Side-chain changes in an antibody Fv modelled against an acyl carrier protein

Target, the acyl carrier protein of an unclassified Rhodococcus (residues unprefixed): MTALDVNALQALVDRTFPDDDFIIAMDQRFEDIGFDSLAVLELGSALEKEFGIPLSEPDLYDCNTFGDLAALISAVSPST

Starting Fv (heavy chain H:, light chain L:, each numbered sequentially): VH: QVQLQQPGAELVKPGASVKLSCKASGYTYIYPEMHWVKQRPGRGLEWIGRISHYFEVTKYNEKFKSKATLTVDKPSSTAYMQLSSLTSEDSAVYYCARDEGSPYPSFDYWGQGTTVTVSS VL: QAVVTQESALTTSPGETVTLTCRSSTGAVTTGNQVNWVQEKPDHLFTGLIGGTSNRLPGVPARFSGSLIGNKAALTITGAQTEDEAIYFCALRYSSGWVFGGGTKLTVL

Here is the predicted structure of the unmutated complex.
């Protein structure tokens, strides 16, 4: 799987939360923009559905930034 | 090298629609976004909207929401913008611009623009 | 709707340092606006210079730098060259989308 950049994550955030206007950055902490633990779980579910990759709640809760999330996705994705 | 190819000109009648193309080449990365920008003579630039190539997620400037429709054709790496119900206010140069999001959203490459002329 | 304001024109000389600014009608410009700077040369030749406020894009000469100064975004050209004569646009990201400034015509004499 090609590594996700900030635009890929932003597109998934936009699709997952169509009524919100989140603007994300890779070094952006979730808490600084009001992206709570429920939002992280919802985004994780969308990522799991989109890419068919396993994302556990403990692993998602260990992420503090969108960059952490991208790194997690890379770590759990099948290598090609 | 990255290139964004646009037709040079389109002459269209009022009330008609036009579909502008932007063919991307020179890169294999699949997540860049394509933005569309309007430039009128002696005026600045207006952002029309963007489309994620891979996810086909769109965002529009509210001013253009009923005017422009953004699509992509993934196999040909071509982005499209359809402009509807054309008036003289739509006569402008329209650019596509690539947004490379590593590490930050960046308008790195631009097409040379398509000049749309709406003639009565 | 936000308005982004730039100087309409600036004049400098080869070797001089010049700073172009970009102001938001909504308040201070921050890193959250993800400021971009773009150069337009004749015949609609647009080139990206800066993204993310200060990140110089690949191939852009080191004399170009982006920053925040006071409440504004700034593009500084340290040691301007004659080929830097162009129109420079900033773009700011808001929740509603991107807004471009009116552009600054830089003349290098």
């Amino acid at each position: 799987m090609t590594a996700l950049d900030v635009n890929a994550l932003q597109a998934l955030v936009d699709r997952t939360f169509p009524d919100d206007d989140f603007i994300i950055a890779m070094d952006q902490r979730f808490e600084d923009i009001g992206f709570d633990s429920l939002a992280v779980l919802e985004l994780g579910s969308a990522l799991e559905k989109e890419f068919g990759i396993p994302l556990s709640e403990p692993d998602l809760y260990d992420c503090n930034t969108f960059g952490d999330l991208a790194a997690l996705i890379s770590a759990v994705s099948p290598s090609t | 090298q990255v290139q964004l190819q646009q037709p040079g000109a389109e002459l269209v009648k009022p009330g008609a629609s036009v579909k502008l193309s932007c063919k991307a080449s020179g890169y294999t990365y699949i997540y860049p976004e394509m933005h569309w920008v309007k430039q009128r003579p002696g005026r600045g630039l207006e952002w029309i909207g963007r489309i994620s190539h891979y996810f086909e997620v769109t965002k529009y400037n509210e001013k253009f929401k009923s005017k422009a429709t953004l699509t992509v054709d993934k196999p040909s790496s071509t982005a499209y913008m359809q402009l509807s119900s054309l008036t003289s206010e739509d006569s402008a140069v329209y650019y596509c611009a690539r947004d490379e999001g590593s590490p930050y959203p960046s308008f790195d490459y631009w097409g040379q623009g398509t000049t749309v002329t709406v003639s009565s | 709707q936000a308005v982004v304001t730039q100087e309409s024109a600036l004049t400098t000389s080869p070797g001089e340092t010049v700073t172009l600014t970009c102001r938001s009608s909504t308040g201070a410009v921050t890193t959250g606006n993800q400021v971009n700077w773009v150069q337009e040369k004749p015949d609609h030749l647009f080139t990206g210079l800066i993204g993310g406020t200060s990140n110089r894009l690949p191939g852009v000469p080191a004399r170009f730098s982006g920053s925040l100064i006071g409440n504004k975004a700034a593009l500084t050209i340290t040691g301007a060259q004659t080929e830097d004569e162009a129109i420079y646009f900033c773009a700011l990201r808001y929740s509603s989308g991107w807004v471009f400034g009116g552009g600054t015509k830089l003349t290098v004499l």

All structures and outcomes here were computed, and no affinity was measured.

1. The first step, H:Y31F/H:S102G, changed H:Tyr31 in CDR-H1, which lay against the target's Thr2, Leu4 and Ala8, and H:Ser102 in CDR-H3, which had no stable contact. The pair was predicted to boost binding and became the reference, the design underlying subsequent steps until bettered. H:Phe31 packed against Leu4, Ala8 and Phe51, and its backbone hydrogen-bonded to Asn7. H:Gly102 formed main-chain bonds with Asp5 and Val6. Both a less polar ring and a more flexible loop may have helped.

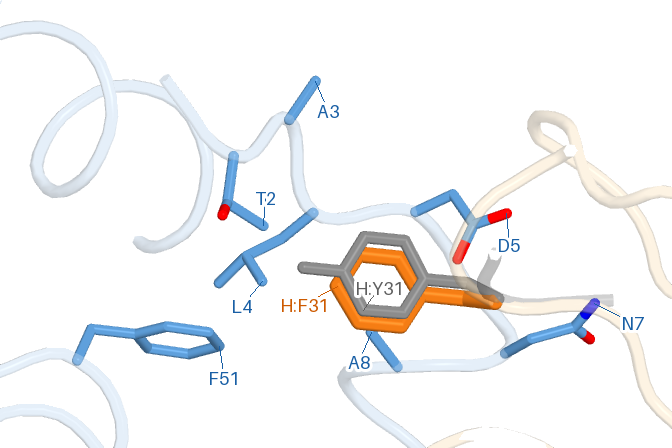
H:Y31F beside Leu4, Ala8 and Phe51, with the old side chain gray, the new one orange and target residues blue. These views use one predicted model apiece and draw its polar contacts as dashes; a bond that most other predictions lack is treated as absent in the text.

2. In H:P32R/H:P105E/L:S95M, H:Pro105 had rested on Val6, H:Pro32 had grazed Asn7, and L:Ser95 had brushed Asp21 and Ile23. The set was predicted to be strongly deleterious. No reliable pose emerged, perhaps because replacing two prolines loosened the loops and put a charge beside Val6.

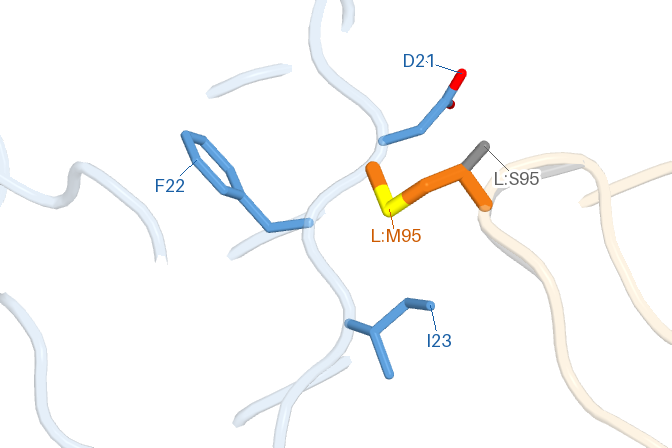
L:S95M, overlaid on the earlier pose, near Asp21, Phe22 and Ile23.

3. H:S52I/L:S96K replaced a CDR-H2 serine just reaching Ala11 and a CDR-L3 serine with no steady partner. This variant underperformed badly in silico. It could not be placed confidently, leaving no contacts to explain why.

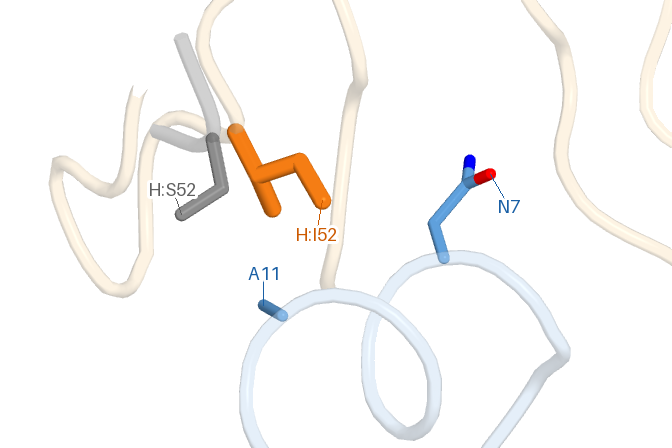
H:S52I near Asn7 and Ala11.

4. H:E33A/L:Y94R removed a glutamate packed against Asn7 and a tyrosine skimming Ile23. The result was far inferior by the score. With the binding mode uncertain, neither change could be singled out.

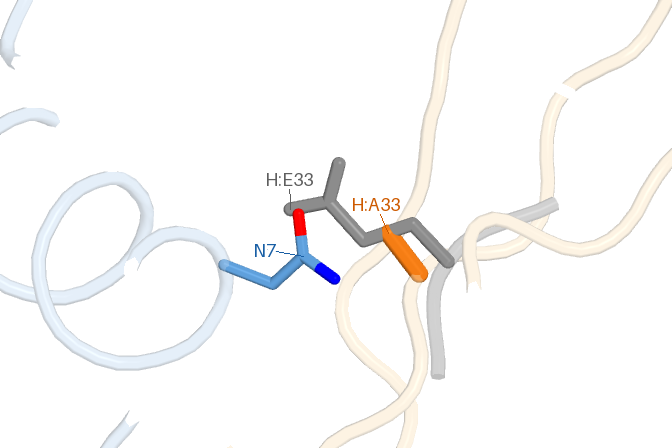
H:E33A beside Asn7.

5. H:S52I/H:P103D altered the serine near Ala11 and a CDR-H3 proline lightly touching Val6 and Met26. Together they were predicted to diminish binding sharply. No dependable complex was obtained, and the cause remained open.

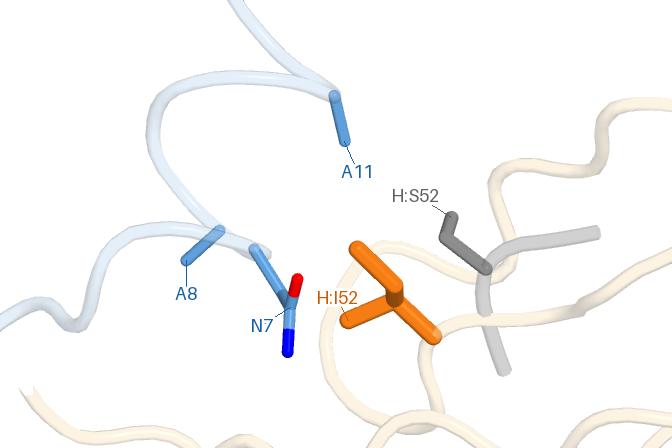
H:S52I near Asn7, Ala8 and Ala11.

6. H:S52I/H:P103D/L:S96K combined those two changes, at positions with only marginal contacts, with a lysine in place of the unengaged L:Ser96. The combination also fell far below the reference in silico. Adding the lysine did not restore a credible pose.

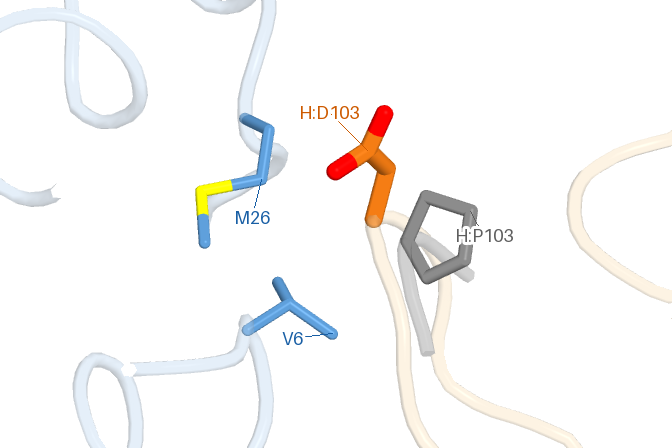
H:P103D near Val6 and Met26.

7. H:E33A/H:S52I/H:P103D instead joined the same pair to removal of the glutamate lying against Asn7. This was predicted to be beneficial, and it became the reference. H:Ile52 packed against Asn7, Gln10 and Ala11 on the target's helix, H:Asp103 lay against Met26, and H:Ala33 only grazed Asn7. H:E33A alone distinguished this design from step 5, so it was decisive in this background. The alanine plausibly made room for isoleucine or removed a negative charge facing an acidic target.

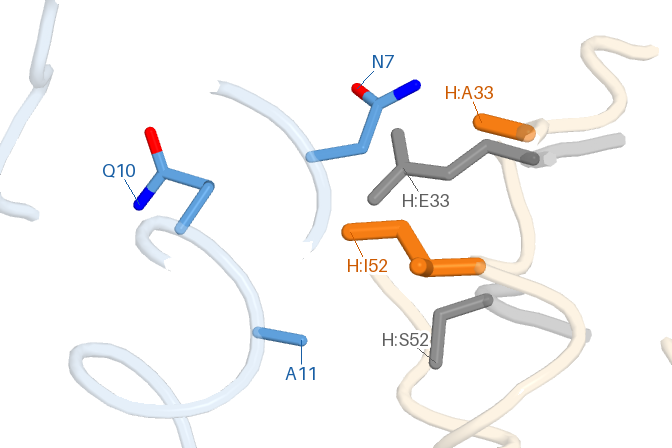
H:S52I and H:E33A beside Asn7, Gln10 and Ala11.

8. In CDR-L3, L:R93M/L:S95T replaced an arginine that hydrogen-bonded to Gln10 and lay on Ile23, and the serine bordering Asp21 and Ile23. The design was markedly inferior by the score. Both new residues packed against Ile23, but the Gln10 bond disappeared, as did the bond from L:Gln34 to the Ile24 backbone. Nonpolar packing apparently could not replace these polar links.

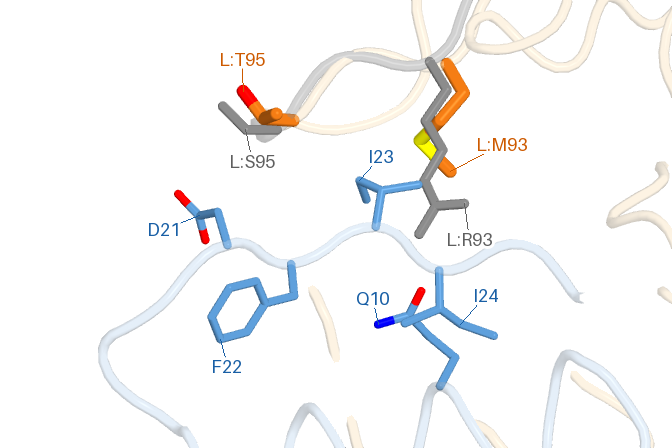
L:R93M and L:S95T near Gln10, Asp21, Ile23 and Ile24.

9. H:I52T/H:D99I/H:G101K shortened the isoleucine covering Asn7, Gln10 and Ala11, and changed H:Asp99, grazing Asn7, and H:Gly101, close to Asp5, Val6 and Asn7. A large loss of binding was predicted. The pose became unreliable, possibly through reduced helix packing or a lysine crowding the loop's approach.

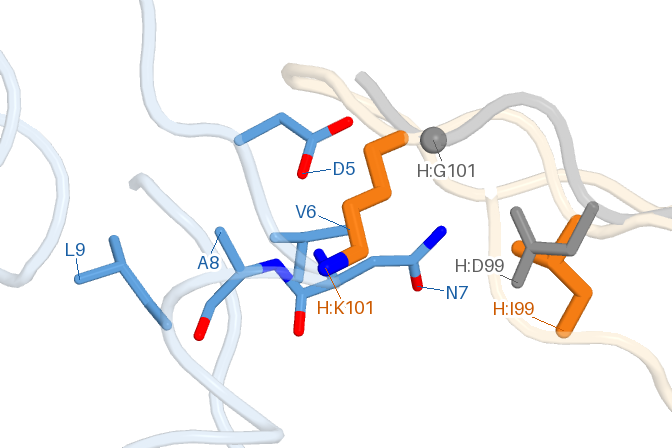
H:G101K and H:D99I, overlaid on the earlier pose, near Asp5, Val6 and Asn7.

10. H:G102F/H:Y104F changed the glycine bonded to Asp5 and Val6, and a tyrosine that rested on Ala25 and hydrogen-bonded to Asp27. The variant greatly underperformed in silico. H:Phe102 kept the Val6 bond and packed against Ala3, Leu4 and Asp5, but lost the Asp5 bond. H:Phe104 left Ala25 and Asp27, suggesting that the hydroxyl had held the ring there.

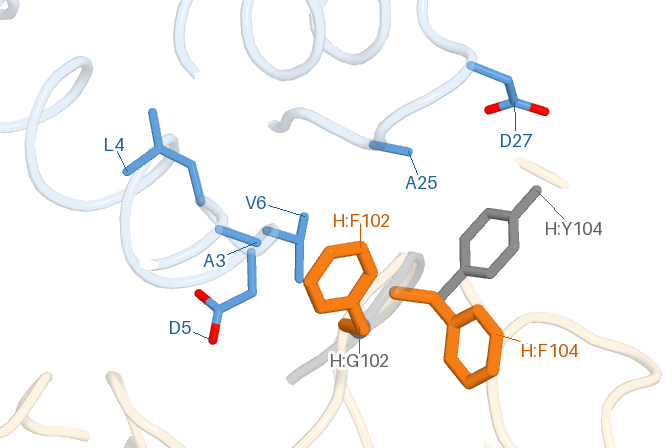
H:G102F and H:Y104F near Asp5, Val6, Ala25 and Asp27.

11. H:F55M/H:K59Y/L:R93L replaced a ring seated among Ala8, Ala11, Leu12 and Glu50, a lysine salt-bridged to Asp21, and the arginine bonded to Gln10. These changes were predicted to be highly deleterious. No trustworthy pose remained, probably because aromatic packing and two positive charges were removed together.

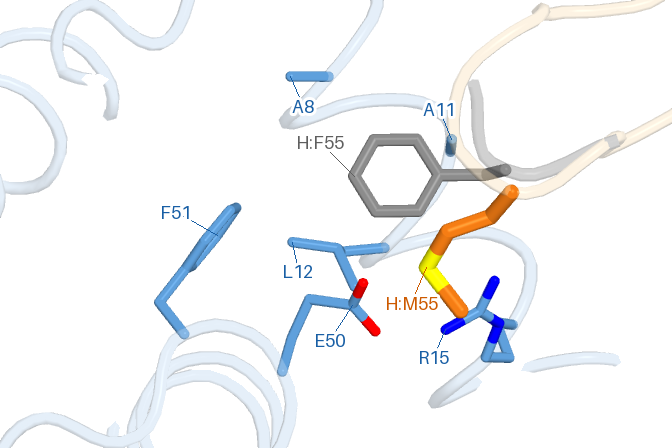
H:F55M, overlaid on the earlier pose, near Ala8, Ala11, Leu12 and Glu50.

12. L:Y94R/L:S96K put basic residues in place of the tyrosine skimming Ile23 and the serine without a partner. The pair outperformed the reference in silico and replaced it. L:Lys96 formed a salt bridge with Asp21, while L:Arg94 still only brushed Ile23. Elsewhere, H:Asp103 gained a main-chain bond with Met26, and H:Ile30 and H:Phe31 reached Thr2. Charge complementarity was a likely reason, although both changes had appeared in poorly ranked combinations, so any benefit seemed to depend on context.

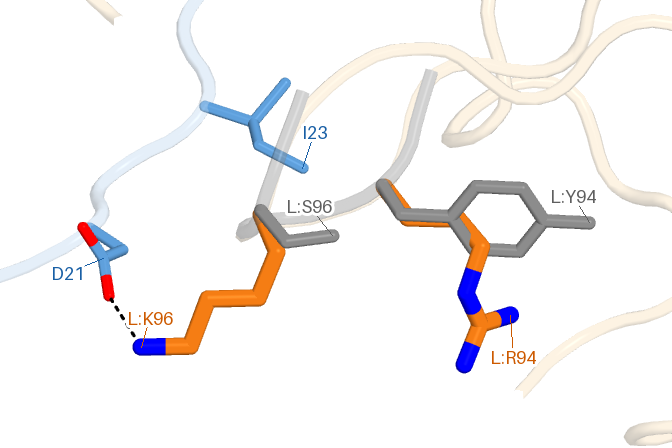
L:S96K and L:Y94R beside Asp21 and Ile23.

13. H:A33R/L:R93L enlarged the alanine near Asn7 and removed the arginine, which now bonded to the Ile24 backbone as well as Gln10. Binding was predicted to diminish greatly. The complex could not be modelled with confidence. Leucine cannot supply those bonds, and arginine may have been too bulky beside Asn7.

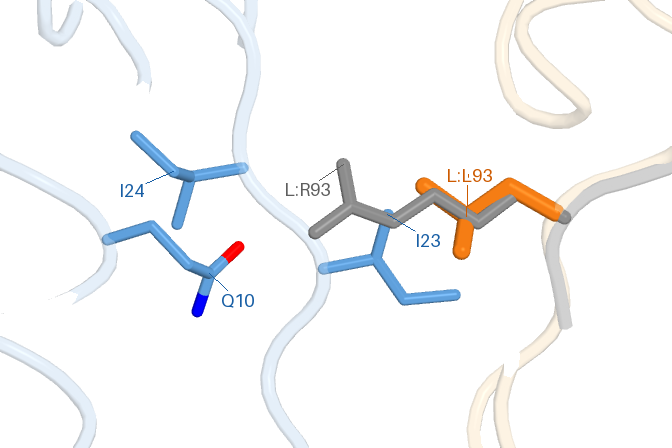
L:R93L, overlaid on the earlier pose, near Gln10, Ile23 and Ile24.

14. H:A33S/H:Y104F added a hydroxyl to the alanine near Asn7 and took one from the tyrosine engaging Ala25 and Asp27. By the score, this was much inferior. H:Ser33 grazed Asn7 as alanine had, whereas H:Phe104 again lost both partners and H:Asp103 let go of Met26. The parallel with step 10 pointed to the tyrosine hydroxyl, though it was never removed alone.

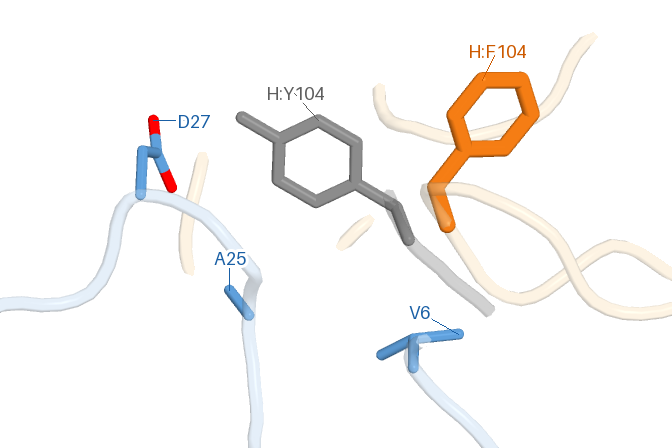
H:Y104F near Val6, Ala25 and Asp27.

15. H:I52D/H:G102S/H:D103F changed the isoleucine on the helix, the glycine bonded to Asp5 and Val6, and the aspartate holding Met26. The set underperformed by a wide margin in silico. H:Asp52 retained only Ala11, and H:Ser102 only the Val6 bond. H:Phe103 packed against Met26 and Asp27 but lacked the main-chain bond. The added aromatic contact apparently did not offset these losses.

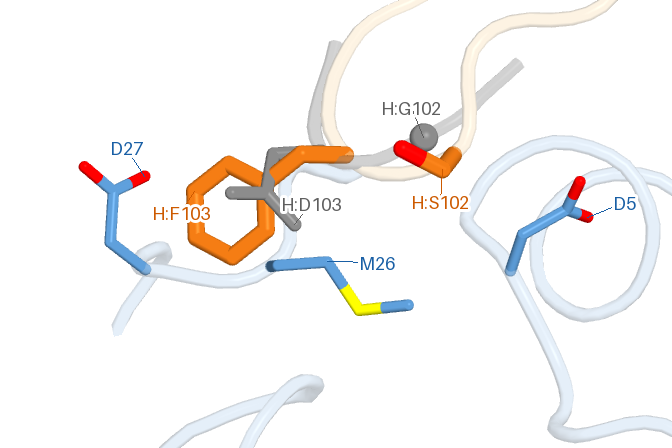
H:D103F and H:G102S near Asp5, Met26 and Asp27.

16. H:F31S/H:Y54A removed one ring spanning Thr2, Leu4, Asp5 and Ala8 and another just reaching Glu50. The effect was predicted to be severely deleterious. No convincing pose was found, and the broad packing of H:Phe31 seemed the likelier loss to matter.

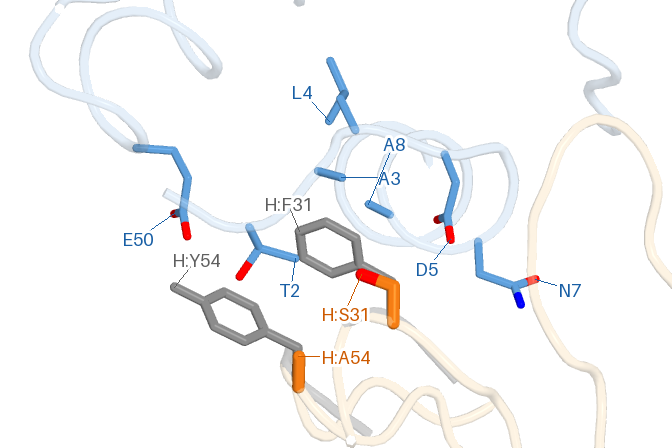
H:F31S and H:Y54A near Thr2, Leu4, Ala8 and Glu50.

17. H:P32L/H:G101P exchanged the proline grazing Asn7 and the glycine bordering Asp5, Val6 and Asn7. The variant proved far inferior by the score. H:Pro101 packed against Asp5, but H:Leu32 found no partner, H:Phe31 lost its bond to Asn7, and H:Ile52 left Gln10. Altered loop geometry may have displaced these neighbours.

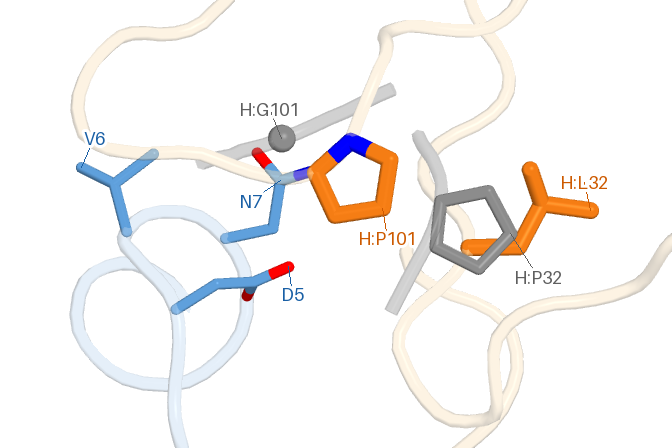
H:G101P and H:P32L near Asp5, Val6 and Asn7.

18. H:G102P/L:S95N replaced the glycine bonded to Asp5 and Val6 and the serine at the edge of Asp21 and Ile23. This was predicted to diminish binding substantially. The placement was unreliable. Proline lacks an amide hydrogen and restricts the backbone, which could have disrupted the glycine's bonding.

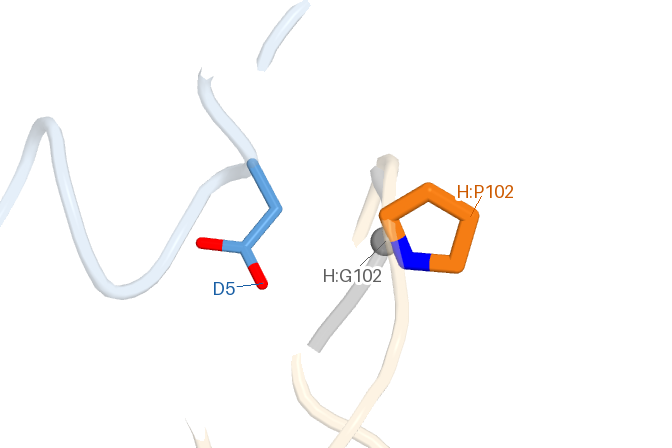
H:G102P beside Asp5.

The best design was that of step 12, carrying H:Y31F/H:E33A/H:S52I/H:S102G/H:P103D/L:Y94R/L:S96K. It had a confidently modelled interface and far outperformed the starting Fv in silico.

Final sequence: VH: QVQLQQPGAELVKPGASVKLSCKASGYTYIFPAMHWVKQRPGRGLEWIGRIIHYFEVTKYNEKFKSKATLTVDKPSSTAYMQLSSLTSEDSAVYYCARDEGGDYPSFDYWGQGTTVTVSS VL: QAVVTQESALTTSPGETVTLTCRSSTGAVTTGNQVNWVQEKPDHLFTGLIGGTSNRLPGVPARFSGSLIGNKAALTITGAQTEDEAIYFCALRRSKGWVFGGGTKLTVL

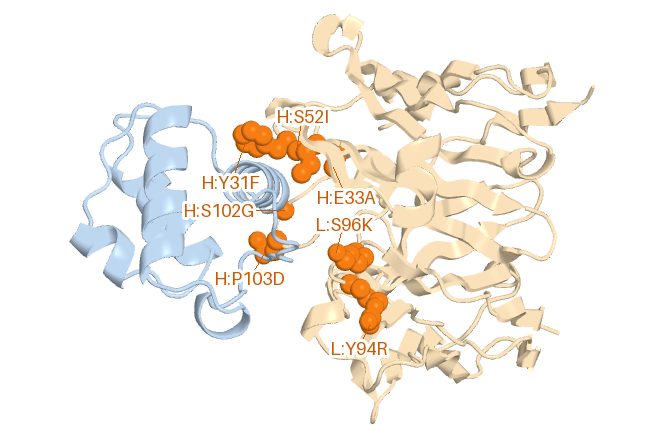
The final complex, with the target pale blue, the binder pale orange and side chains differing from the start as orange spheres.

The predictions favored nonpolar cover for the target's N-terminal segment and adjoining helix: phenylalanine at H:31 over Leu4 and Ala8, phenylalanine at H:55 over Ala11 and Leu12, and isoleucine at H:52 accompanied by a small alanine at H:33. In CDR-H3 they favored glycine at H:102 for main-chain bonds to Asp5 and Val6, proline at H:105 on Val6, aspartate at H:103 against Met26, and tyrosine at H:104 for Asp27. Basic side chains served the polar sites, with H:Arg50 pairing with Asp14, H:Lys59 and L:Lys96 with Asp21, and L:Arg93 bonding to Gln10 and Ile24.

The predictions disfavored designs that traded these hydrogen bonds for nonpolar bulk, removed the H:31 or H:55 rings, kept H:Glu33 alongside H:Ile52, or replaced the glycines at H:101 and H:102 or the proline at H:32. Because changes were always made in groups, these preferences apply most securely to combinations.